Researcher: The site on DivK, a polar-differentiation response regulator from Betaproteobacteria, mixes leucines with arginines and acidic residues. How does a nanobody cover the greasy parts while satisfying the charges beside them?

The target sequence is MGRRLLLVEDDERSRRLLVDVLGYYGFEVVSVGSGEEAIEVARRSLPDAALLDIQLPGISGFEVLAALRSMQGTDRLPILAVTASVMHEERARILEAGFDAYVPKPVNIRELTELLQRLLPESGPHDRG

The starting nanobody, numbered sequentially rather than by an antibody scheme, is QVQLVESGGGLVQAGGSLRLSCAASGRTSILRSMGWFRQAQGKEREFVATILLRTGRTYYTNSVKGRFTISRDDATNTVYLQMNSLKPEDTAIYYCAANSFIPPGEETEPEEVDYWGQGTQVTVSS

Predicted complex (target, then binder):
Amino acid sequence: MGRRLLLVEDDERSRRLLVDVLGYYGFEVVSVGSGEEAIEVARRSLPDAALLDIQLPGISGFEVLAALRSMQGTDRLPILAVTASVMHEERARILEAGFDAYVPKPVNIRELTELLQRLLPESGPHDRG
Amino acid sequence: QVQLVESGGGLVQAGGSLRLSCAASGRTSILRSMGWFRQAQGKEREFVATILLRTGRTYYTNSVKGRFTISRDDATNTVYLQMNSLKPEDTAIYYCAANSFIPPGEETEPEEVDYWGQGTQVTVSS
């Protein structure tokens, strides 16, 4: 099962949209509205990738990142930042903190799904060549 | 600033092997992928191979699949291209490439590359 996503997004409407669309593209999405919930979910079962809103009520996406990286087995776990900011300094900060990529808002679904497919193993019988 | 230094090029007979190396230095913590392109005389620079630095996943252009292997050494920020069963049509300048992003496609276009090395010549004689 190589396509489980942890989605952390506090806005219910945005979260619902992403769950629906990513599910259509074949991802298993576990979505939560807070960083604290994200850490609890990941502790019980690691996802294959995480998509973290940087700005969350309570602990931030940067704090969630740090917590996920402290868990055993997360060295190769892709963790992507979702951000409204496209400024060069913010992108550098996101990368230096240890996010593998950033996803600007509003989310381009085609670009997001293509990125996830490169980062995650293919599911089913497509393992050949 | 990221600097890429290639090595390992040279002259080899068809059917032979070469191993190219690319050492990255400077602000390497922002890098997310590294790879190789090549440019034959009179042709445009073309994608050869890439490796995603977080996951280790690799991608190759069709003409080199099964013959070339890209790998990395995380401790030294060095990427290698092992080239086996070389053919005269593999003759080119080989460029190391690195990006601070993971491209949405499987192959990277030359205009998408953030950092280039200076290139190393590979010549395969018949």

Modeller: None of these binders has been made or assayed, and all structures and binding effects are predictions. At the start, CDR1 lies against the target's Leu95, CDR2 reaches its loop around Arg76, and CDR3 meets its Leu115, Arg118 and Leu119. Each round alters the running best, and every substitution is in the binder.

Researcher: What does Ser100→Gln do in CDR3?

Modeller: It is expected to enhance affinity, and it is kept. Serine only grazes the target's Leu95, whereas glutamine packs against it and hydrogen-bonds to the target's Arg91, probably thanks to its longer reach. Nearby, the binder's Ile102 gains a backbone-to-backbone hydrogen bond with the target's Asp100.

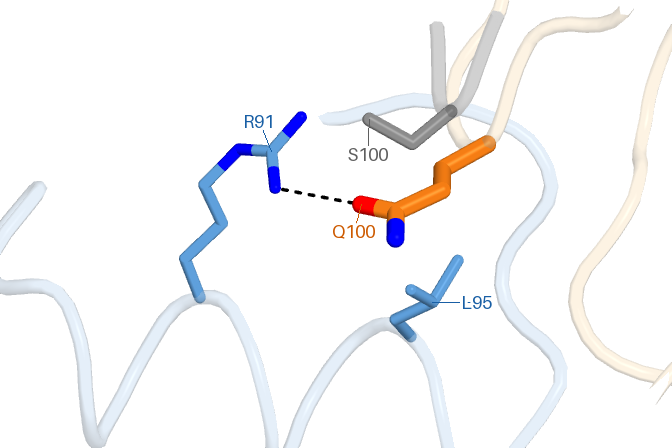
Ser100→Gln beside Arg91 and Leu95, with the old side chain gray, the new one orange and target residues blue. Dashes in these pictures mark polar contacts in a single prediction; the text follows the consensus of the predictions, so the two can differ.

Researcher: And Thr55→Val in CDR2?

Modeller: Expected affinity hardly moves, so threonine stays. Both residues rest on the target's Pro78, and valine also reaches its Leu119. However, the binder's Leu52 loses Leu119 and its Arg57 loses the target's Leu120, which may cancel the gain.

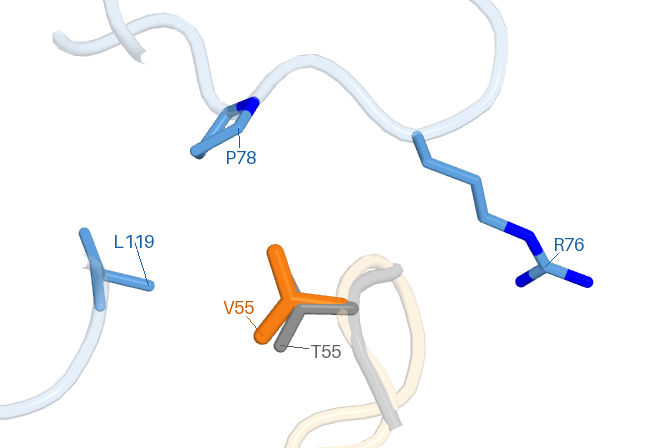
Thr55→Val with the target's Arg76, Pro78 and Leu119.

Researcher: What about Ile30→Thr, Arg32→Leu and Ile102→Leu together?

Modeller: They are expected to reduce affinity sharply, and no reliable complex emerges. In the running best, Ile30 touches the target's Leu95 and Ile102 its Leu115, Arg118 and Leu119. Arg32 forms a salt bridge with the target's Asp100 and hydrogen-bonds to its backbone at Leu95 and Phe99. A leucine side chain can do neither, though the three changes cannot be judged separately.

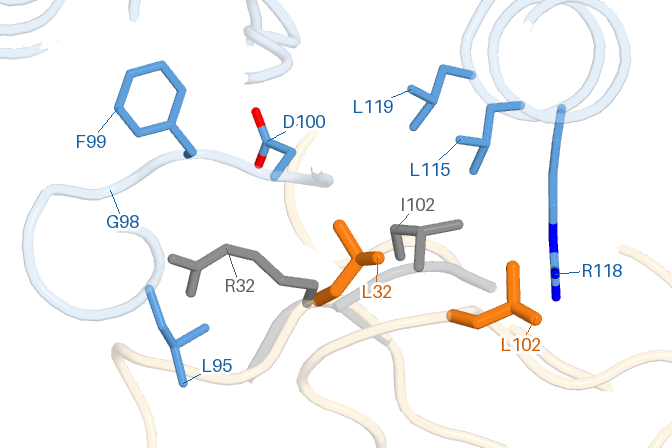
Ile102→Leu and Arg32→Leu overlaid on the earlier pose, near the target's Leu95, Asp100 and Leu115.

Researcher: How does Gln100→Phe fare?

Modeller: A large reduction in affinity is expected, with no dependable placement of the binder. Phenylalanine cannot replace glutamine's hydrogen bond to the target's Arg91, and its ring may be too bulky beside the target's Leu95.

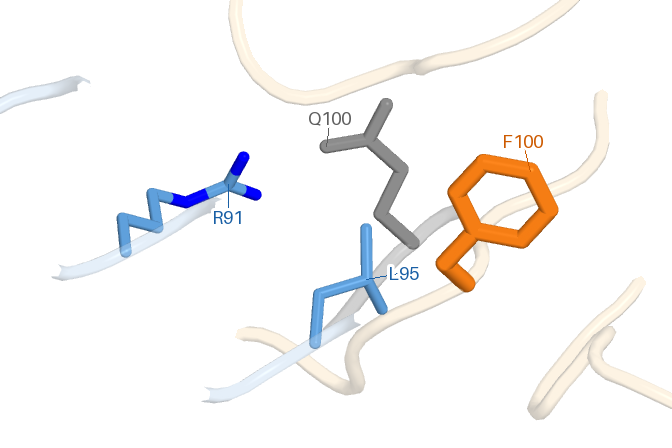
Gln100→Phe with the target's Arg91 and Leu95.

Researcher: Suppose we combine Arg54→Gln, Phe101→Gly and Thr108→Asp.

Modeller: Expected affinity falls steeply, and the binding pose becomes uncertain. The changes remove Arg54's salt bridge to the target's Asp100, the Phe101 ring that covers the target's Ile94, Leu95 and Tyr102, and the Thr108 side chain, at a position that hydrogen-bonds to the target's Arg118. Any of these could matter.

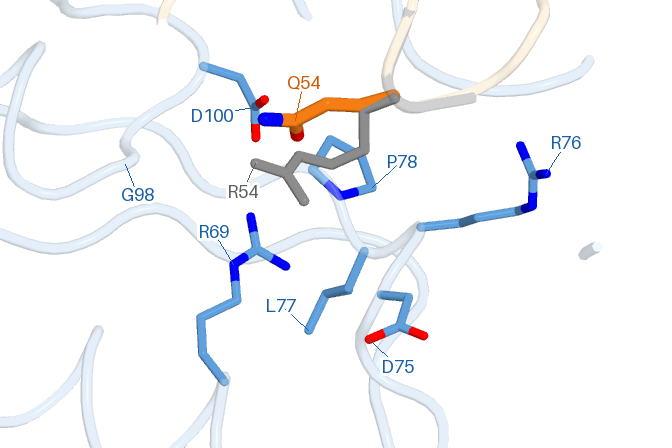
Arg54→Gln overlaid on the earlier pose, near the target's Arg69, Asp75, Arg76 and Asp100.

Researcher: What happens with Arg54→Leu alone?

Modeller: This is expected to reduce affinity greatly, leaving no trustworthy pose. Arginine sits close to the target's like-charged Arg69, but it also pairs with the target's Asp100 and hydrogen-bonds to its backbone at Asp75 and Gly98. Those polar contacts apparently outweigh any repulsion.

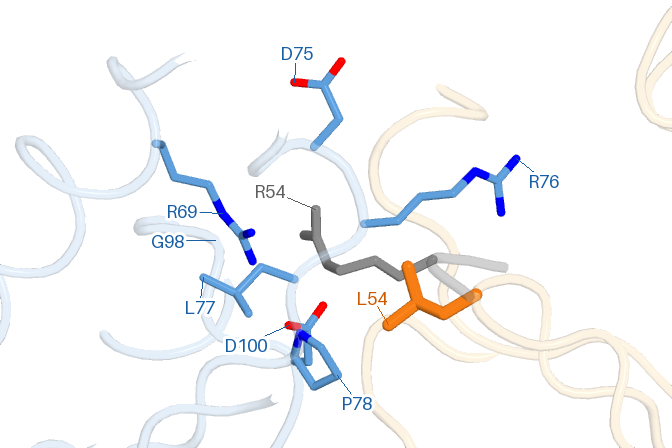
Arg54→Leu among the target's Arg69, Asp75, Gly98 and Asp100.

Researcher: And Arg27→Asn with Arg32→Val and Thr55→Tyr?

Modeller: The set is expected to reduce affinity severely, and the modelled binder finds no convincing position. It gives up Arg27's salt bridge to the target's Glu96 and Arg32's to its Asp100, while putting a large ring where threonine meets its Pro78. Lost charge pairs and crowding are both plausible causes.

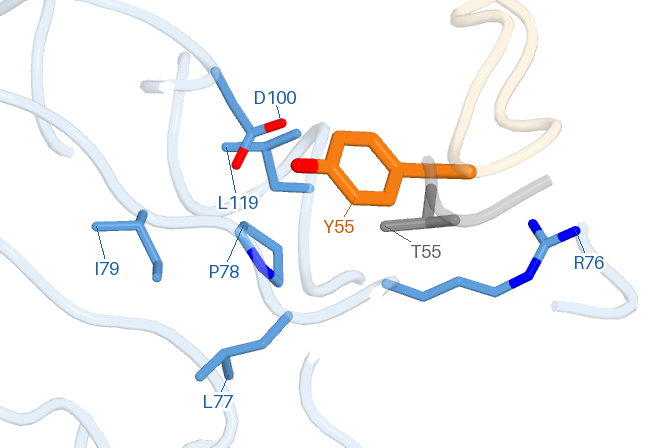
Thr55→Tyr near the target's Arg76, Pro78 and Leu119.

Researcher: What if Thr55→Val comes with Ile102→Val and Gly105→Ala?

Modeller: Together they are expected to enhance affinity, and all three carry forward. Val55 adds contact with the target's Leu119. Val102 leaves the target's Arg118 but keeps its Leu115, its Leu119 and the backbone bond to its Asp100. Ala105 merely brushes Arg118, whose hydrogen bond shifts from the binder's Gly105 to the backbone of its Pro104. Since Val55 alone makes little difference, the benefit probably needs at least one of the CDR3 changes.

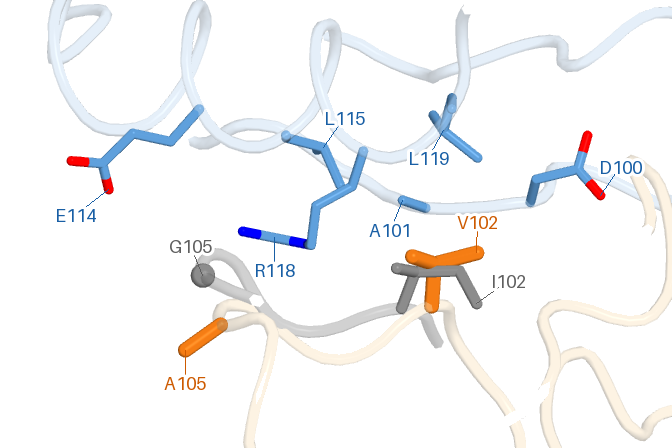
Ile102→Val and Gly105→Ala with the target's Asp100, Leu115, Arg118 and Leu119.

Researcher: What does Arg54→Tyr do here?

Modeller: Expected affinity drops heavily, and the complex cannot be placed with confidence. Tyrosine offers a hydroxyl but no positive charge for the target's Asp100, and its rigid ring probably cannot follow arginine's path to the target's backbone.

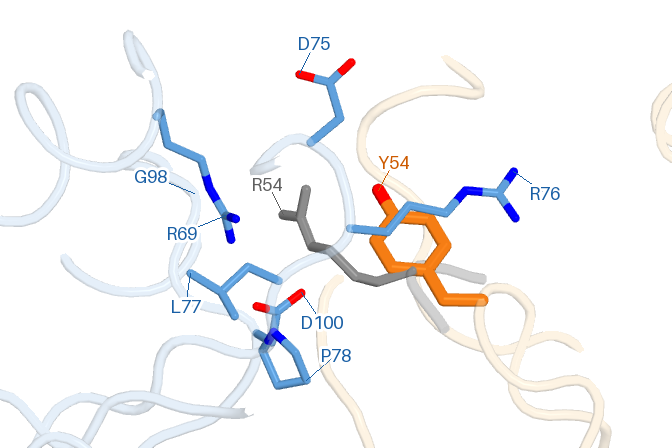
Arg54→Tyr among the target's Arg69, Asp75, Arg76 and Asp100.

Researcher: And Pro103→Leu in CDR3?

Modeller: That is expected to enhance affinity, so it joins the running best. The position's own contact, a backbone hydrogen bond to the target's Arg118, is unchanged. The binder's Pro104 now settles against the target's Glu111 and Leu115, and its Arg57 bonds to the target's Gln117 backbone, although a few packing contacts go elsewhere. Removing proline's constraint may let the loop seat better.

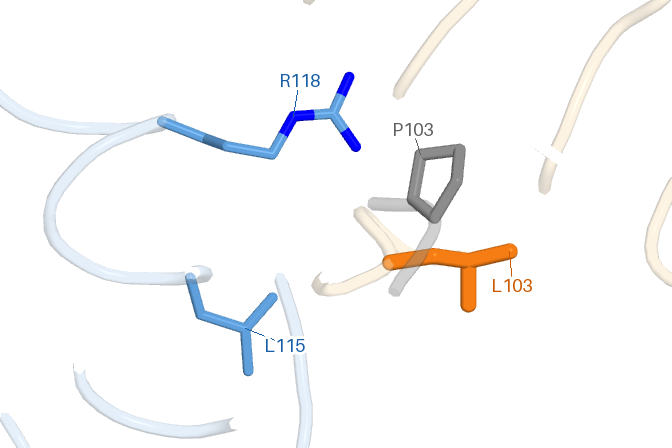
Pro103→Leu with the target's Leu115 and Arg118.

Researcher: How about Ile30→Val, Gly56→Trp and Val102→Glu?

Modeller: A steep reduction in affinity is expected. Val30 still touches the target's Leu95, Trp56 packs on its Arg76 more than glycine does, and Glu102 gains a salt bridge to its Arg118. But position 102 loses the target's Leu115, and the binder's Gln100 loses its bond to the target's Arg91. Placing a charge against leucines may be costly, though this round does not isolate that.

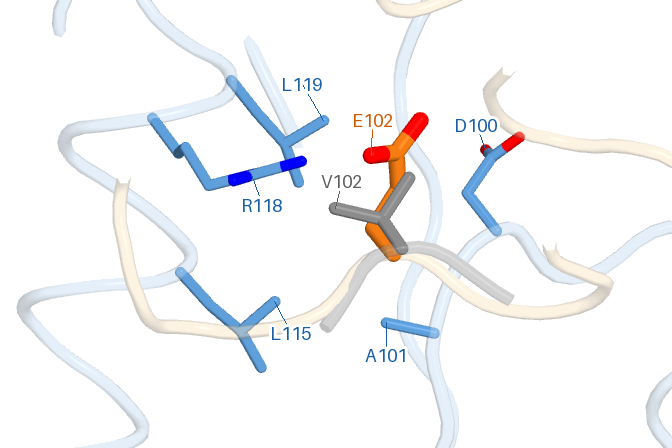
Val102→Glu with the target's Leu115, Arg118 and Leu119.

Researcher: Does Asn99→Leu change anything?

Modeller: Affinity is expected to stay about level, and asparagine remains. Neither residue makes a lasting contact with the target. Among small shifts elsewhere, the binder's Arg32 trades a hydrogen bond to the target's Leu95 backbone for one at its Gly98.

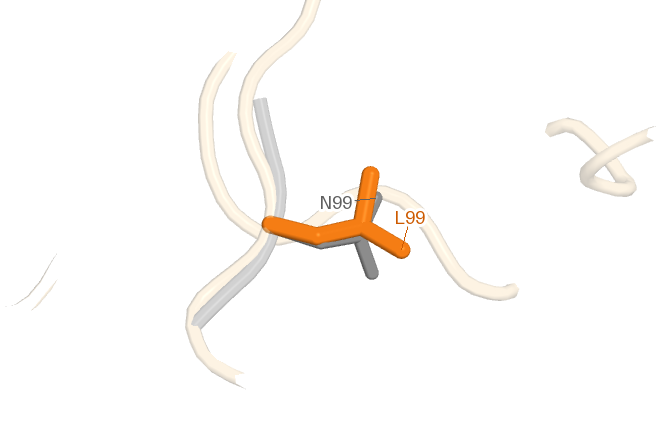
Asn99→Leu, with no target residue near enough to be drawn.

Researcher: What about Val55→Tyr?

Modeller: It is expected to reduce affinity substantially. Tyrosine touches the target's Arg76, Pro78 and Leu119, but valine's backbone hydrogen bond to Arg76 disappears, as does the salt bridge from the binder's Arg57 to the target's Glu122. The ring may displace CDR2 from a spot that accommodates threonine or valine.

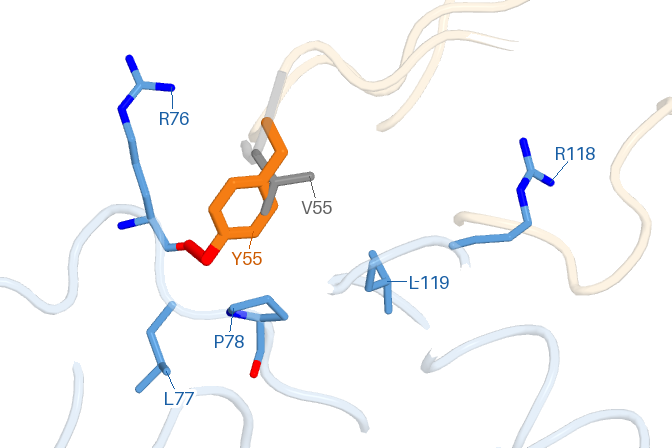
Val55→Tyr with the target's Arg76, Pro78 and Leu119.

Researcher: And Arg54→Lys?

Modeller: Affinity is expected to fall a long way. Lysine keeps the salt bridge to the target's Asp100 and the bond to its Asp75 backbone, but no longer packs on its Arg69 and Arg76. The binder's Arg32 also loses its hold on the target's backbone at Leu95 and Phe99. Charge alone seems insufficient, and arginine's broad, flat guanidinium group probably matters too.

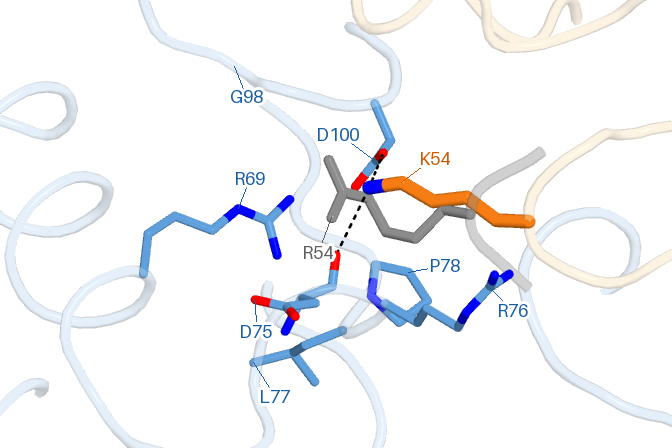
Arg54→Lys among the target's Arg69, Asp75, Arg76 and Asp100.

Researcher: How does Arg54→Tyr behave now that position 103 is leucine?

Modeller: It is again expected to reduce affinity greatly. This time there is a pose, in which tyrosine only leans on the target's Arg76, with no bond to its Asp75 or Asp100. The binder's Ile30 and Arg32 also let go of the target's Leu95, suggesting that Arg54 helps hold CDR1 in place.

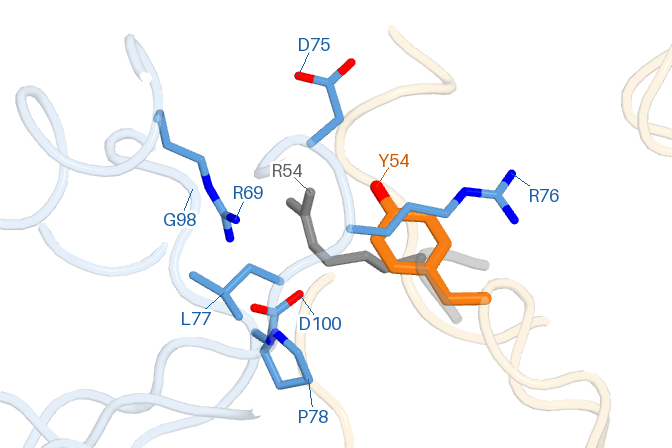
Arg54→Tyr beside the target's Asp75, Arg76 and Asp100.

Researcher: Take Val102→Ile, Pro104→Arg and Glu106→Asp together.

Modeller: They are expected to reduce affinity. Ile102 retains valine's contacts, and Arg104 forms a salt bridge with the target's Glu111 but gives up proline's contact with its Leu115. Asp106 loses even glutamate's faint touch on the target's Arg118. Meanwhile the binder's Gln100 and Phe101 come away from the target's Arg91, which may outweigh the new charge pairing.

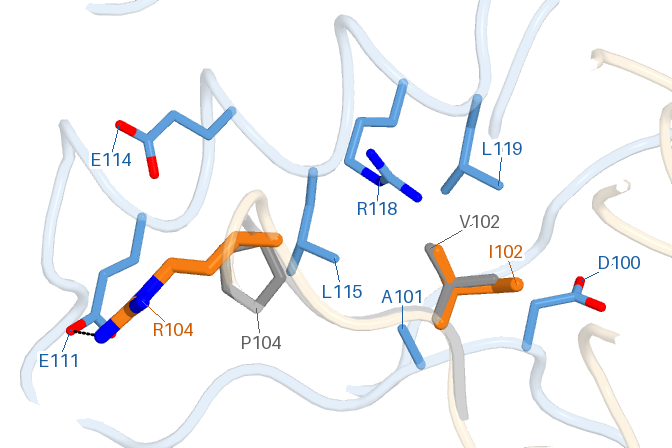
Val102→Ile and Pro104→Arg with the target's Glu111, Leu115 and Leu119.

Researcher: What of Arg57→Gln, Phe101→Tyr and Glu106→Tyr?

Modeller: Expected affinity goes down. Gln57 rests on the target's Pro121, without arginine's salt bridge to its Glu122 or bonds to its Gln117 and Leu120 backbone. Tyr101 adds hydrogen bonds to the target's backbone at Arg91 and Leu95, and Tyr106 packs on its Arg118. However, the binder's Tyr59 loses Arg118 and its Gln100 loses the bond to Arg91. The losses seem to dominate, but no single substitution can be blamed.

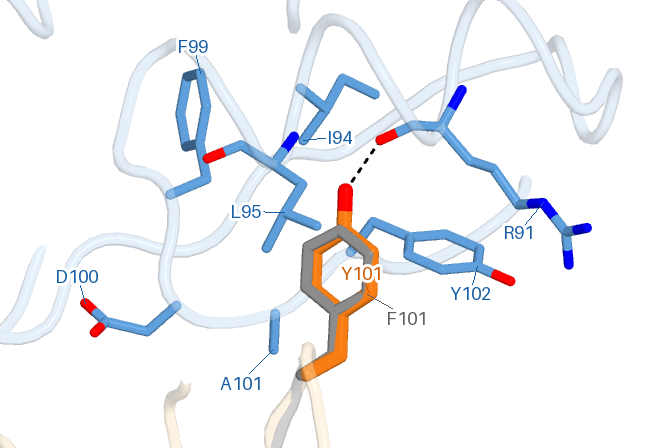
Phe101→Tyr with the target's Arg91, Ile94, Leu95 and Tyr102.

Researcher: And Asp114→Arg in CDR3?

Modeller: A large reduction in affinity is expected. Aspartate only skims the target's Arg91, and arginine finds no stable partner, so direct contacts explain little. Reversing the charge near Arg91 may unsettle the binder, whose Ile30 and Arg32 both lose the target's Leu95.

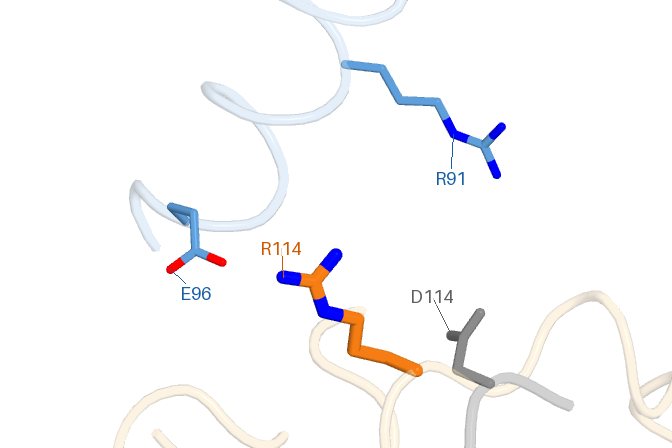
Asp114→Arg with the target's Arg91 and Glu96.

Researcher: Which design comes out best overall?

Modeller: The one carrying Thr55→Val, Ser100→Gln, Ile102→Val, Pro103→Leu and Gly105→Ala. Together these are expected to enhance affinity greatly over the start, and the predicted interface is confident.

Its sequence is QVQLVESGGGLVQAGGSLRLSCAASGRTSILRSMGWFRQAQGKEREFVATILLRVGRTYYTNSVKGRFTISRDDATNTVYLQMNSLKPEDTAIYYCAANQFVLPAEETEPEEVDYWGQGTQVTVSS

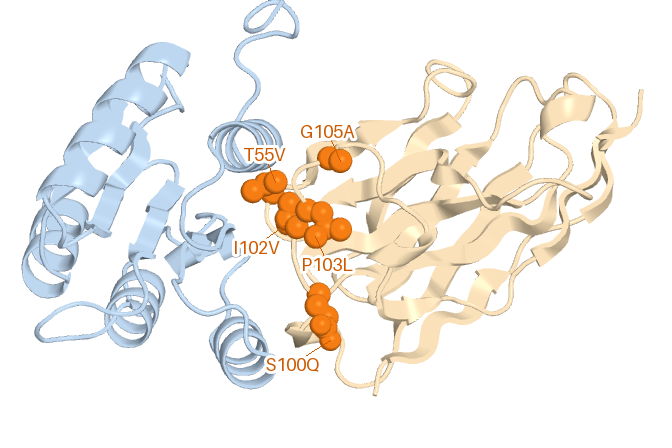
The final complex, with the target pale blue, the binder pale orange and side chains that differ from the start as orange spheres.

Researcher: So what does this target want from a binder?

Modeller: The predictions favor arginines around the target's Asp100 and the exposed backbone nearby. The case is clearest at binder position 54, where leucine, tyrosine and even lysine fall far short. Arg32 also pairs with Asp100, and Arg57 with the target's Glu122, though both are replaced only alongside other changes.

They also favor a small side chain at binder position 55 against the target's Pro78, and glutamine at 100 reaching the target's Arg91. The binder's Phe101 covers the target's Ile94 and Leu95, while Val102 bonds backbone to backbone with Asp100 and packs on the target's Leu115 and Leu119. Leucine is preferred to proline at 103, in a loop whose backbone engages the target's Arg118.

The predictions argue against replacing the binder's Arg54, putting aromatic bulk at 55 or 100, or reversing the charge at 114. Variants that add a salt bridge or ring contact while losing established hydrogen bonds repeatedly have lower expected affinity.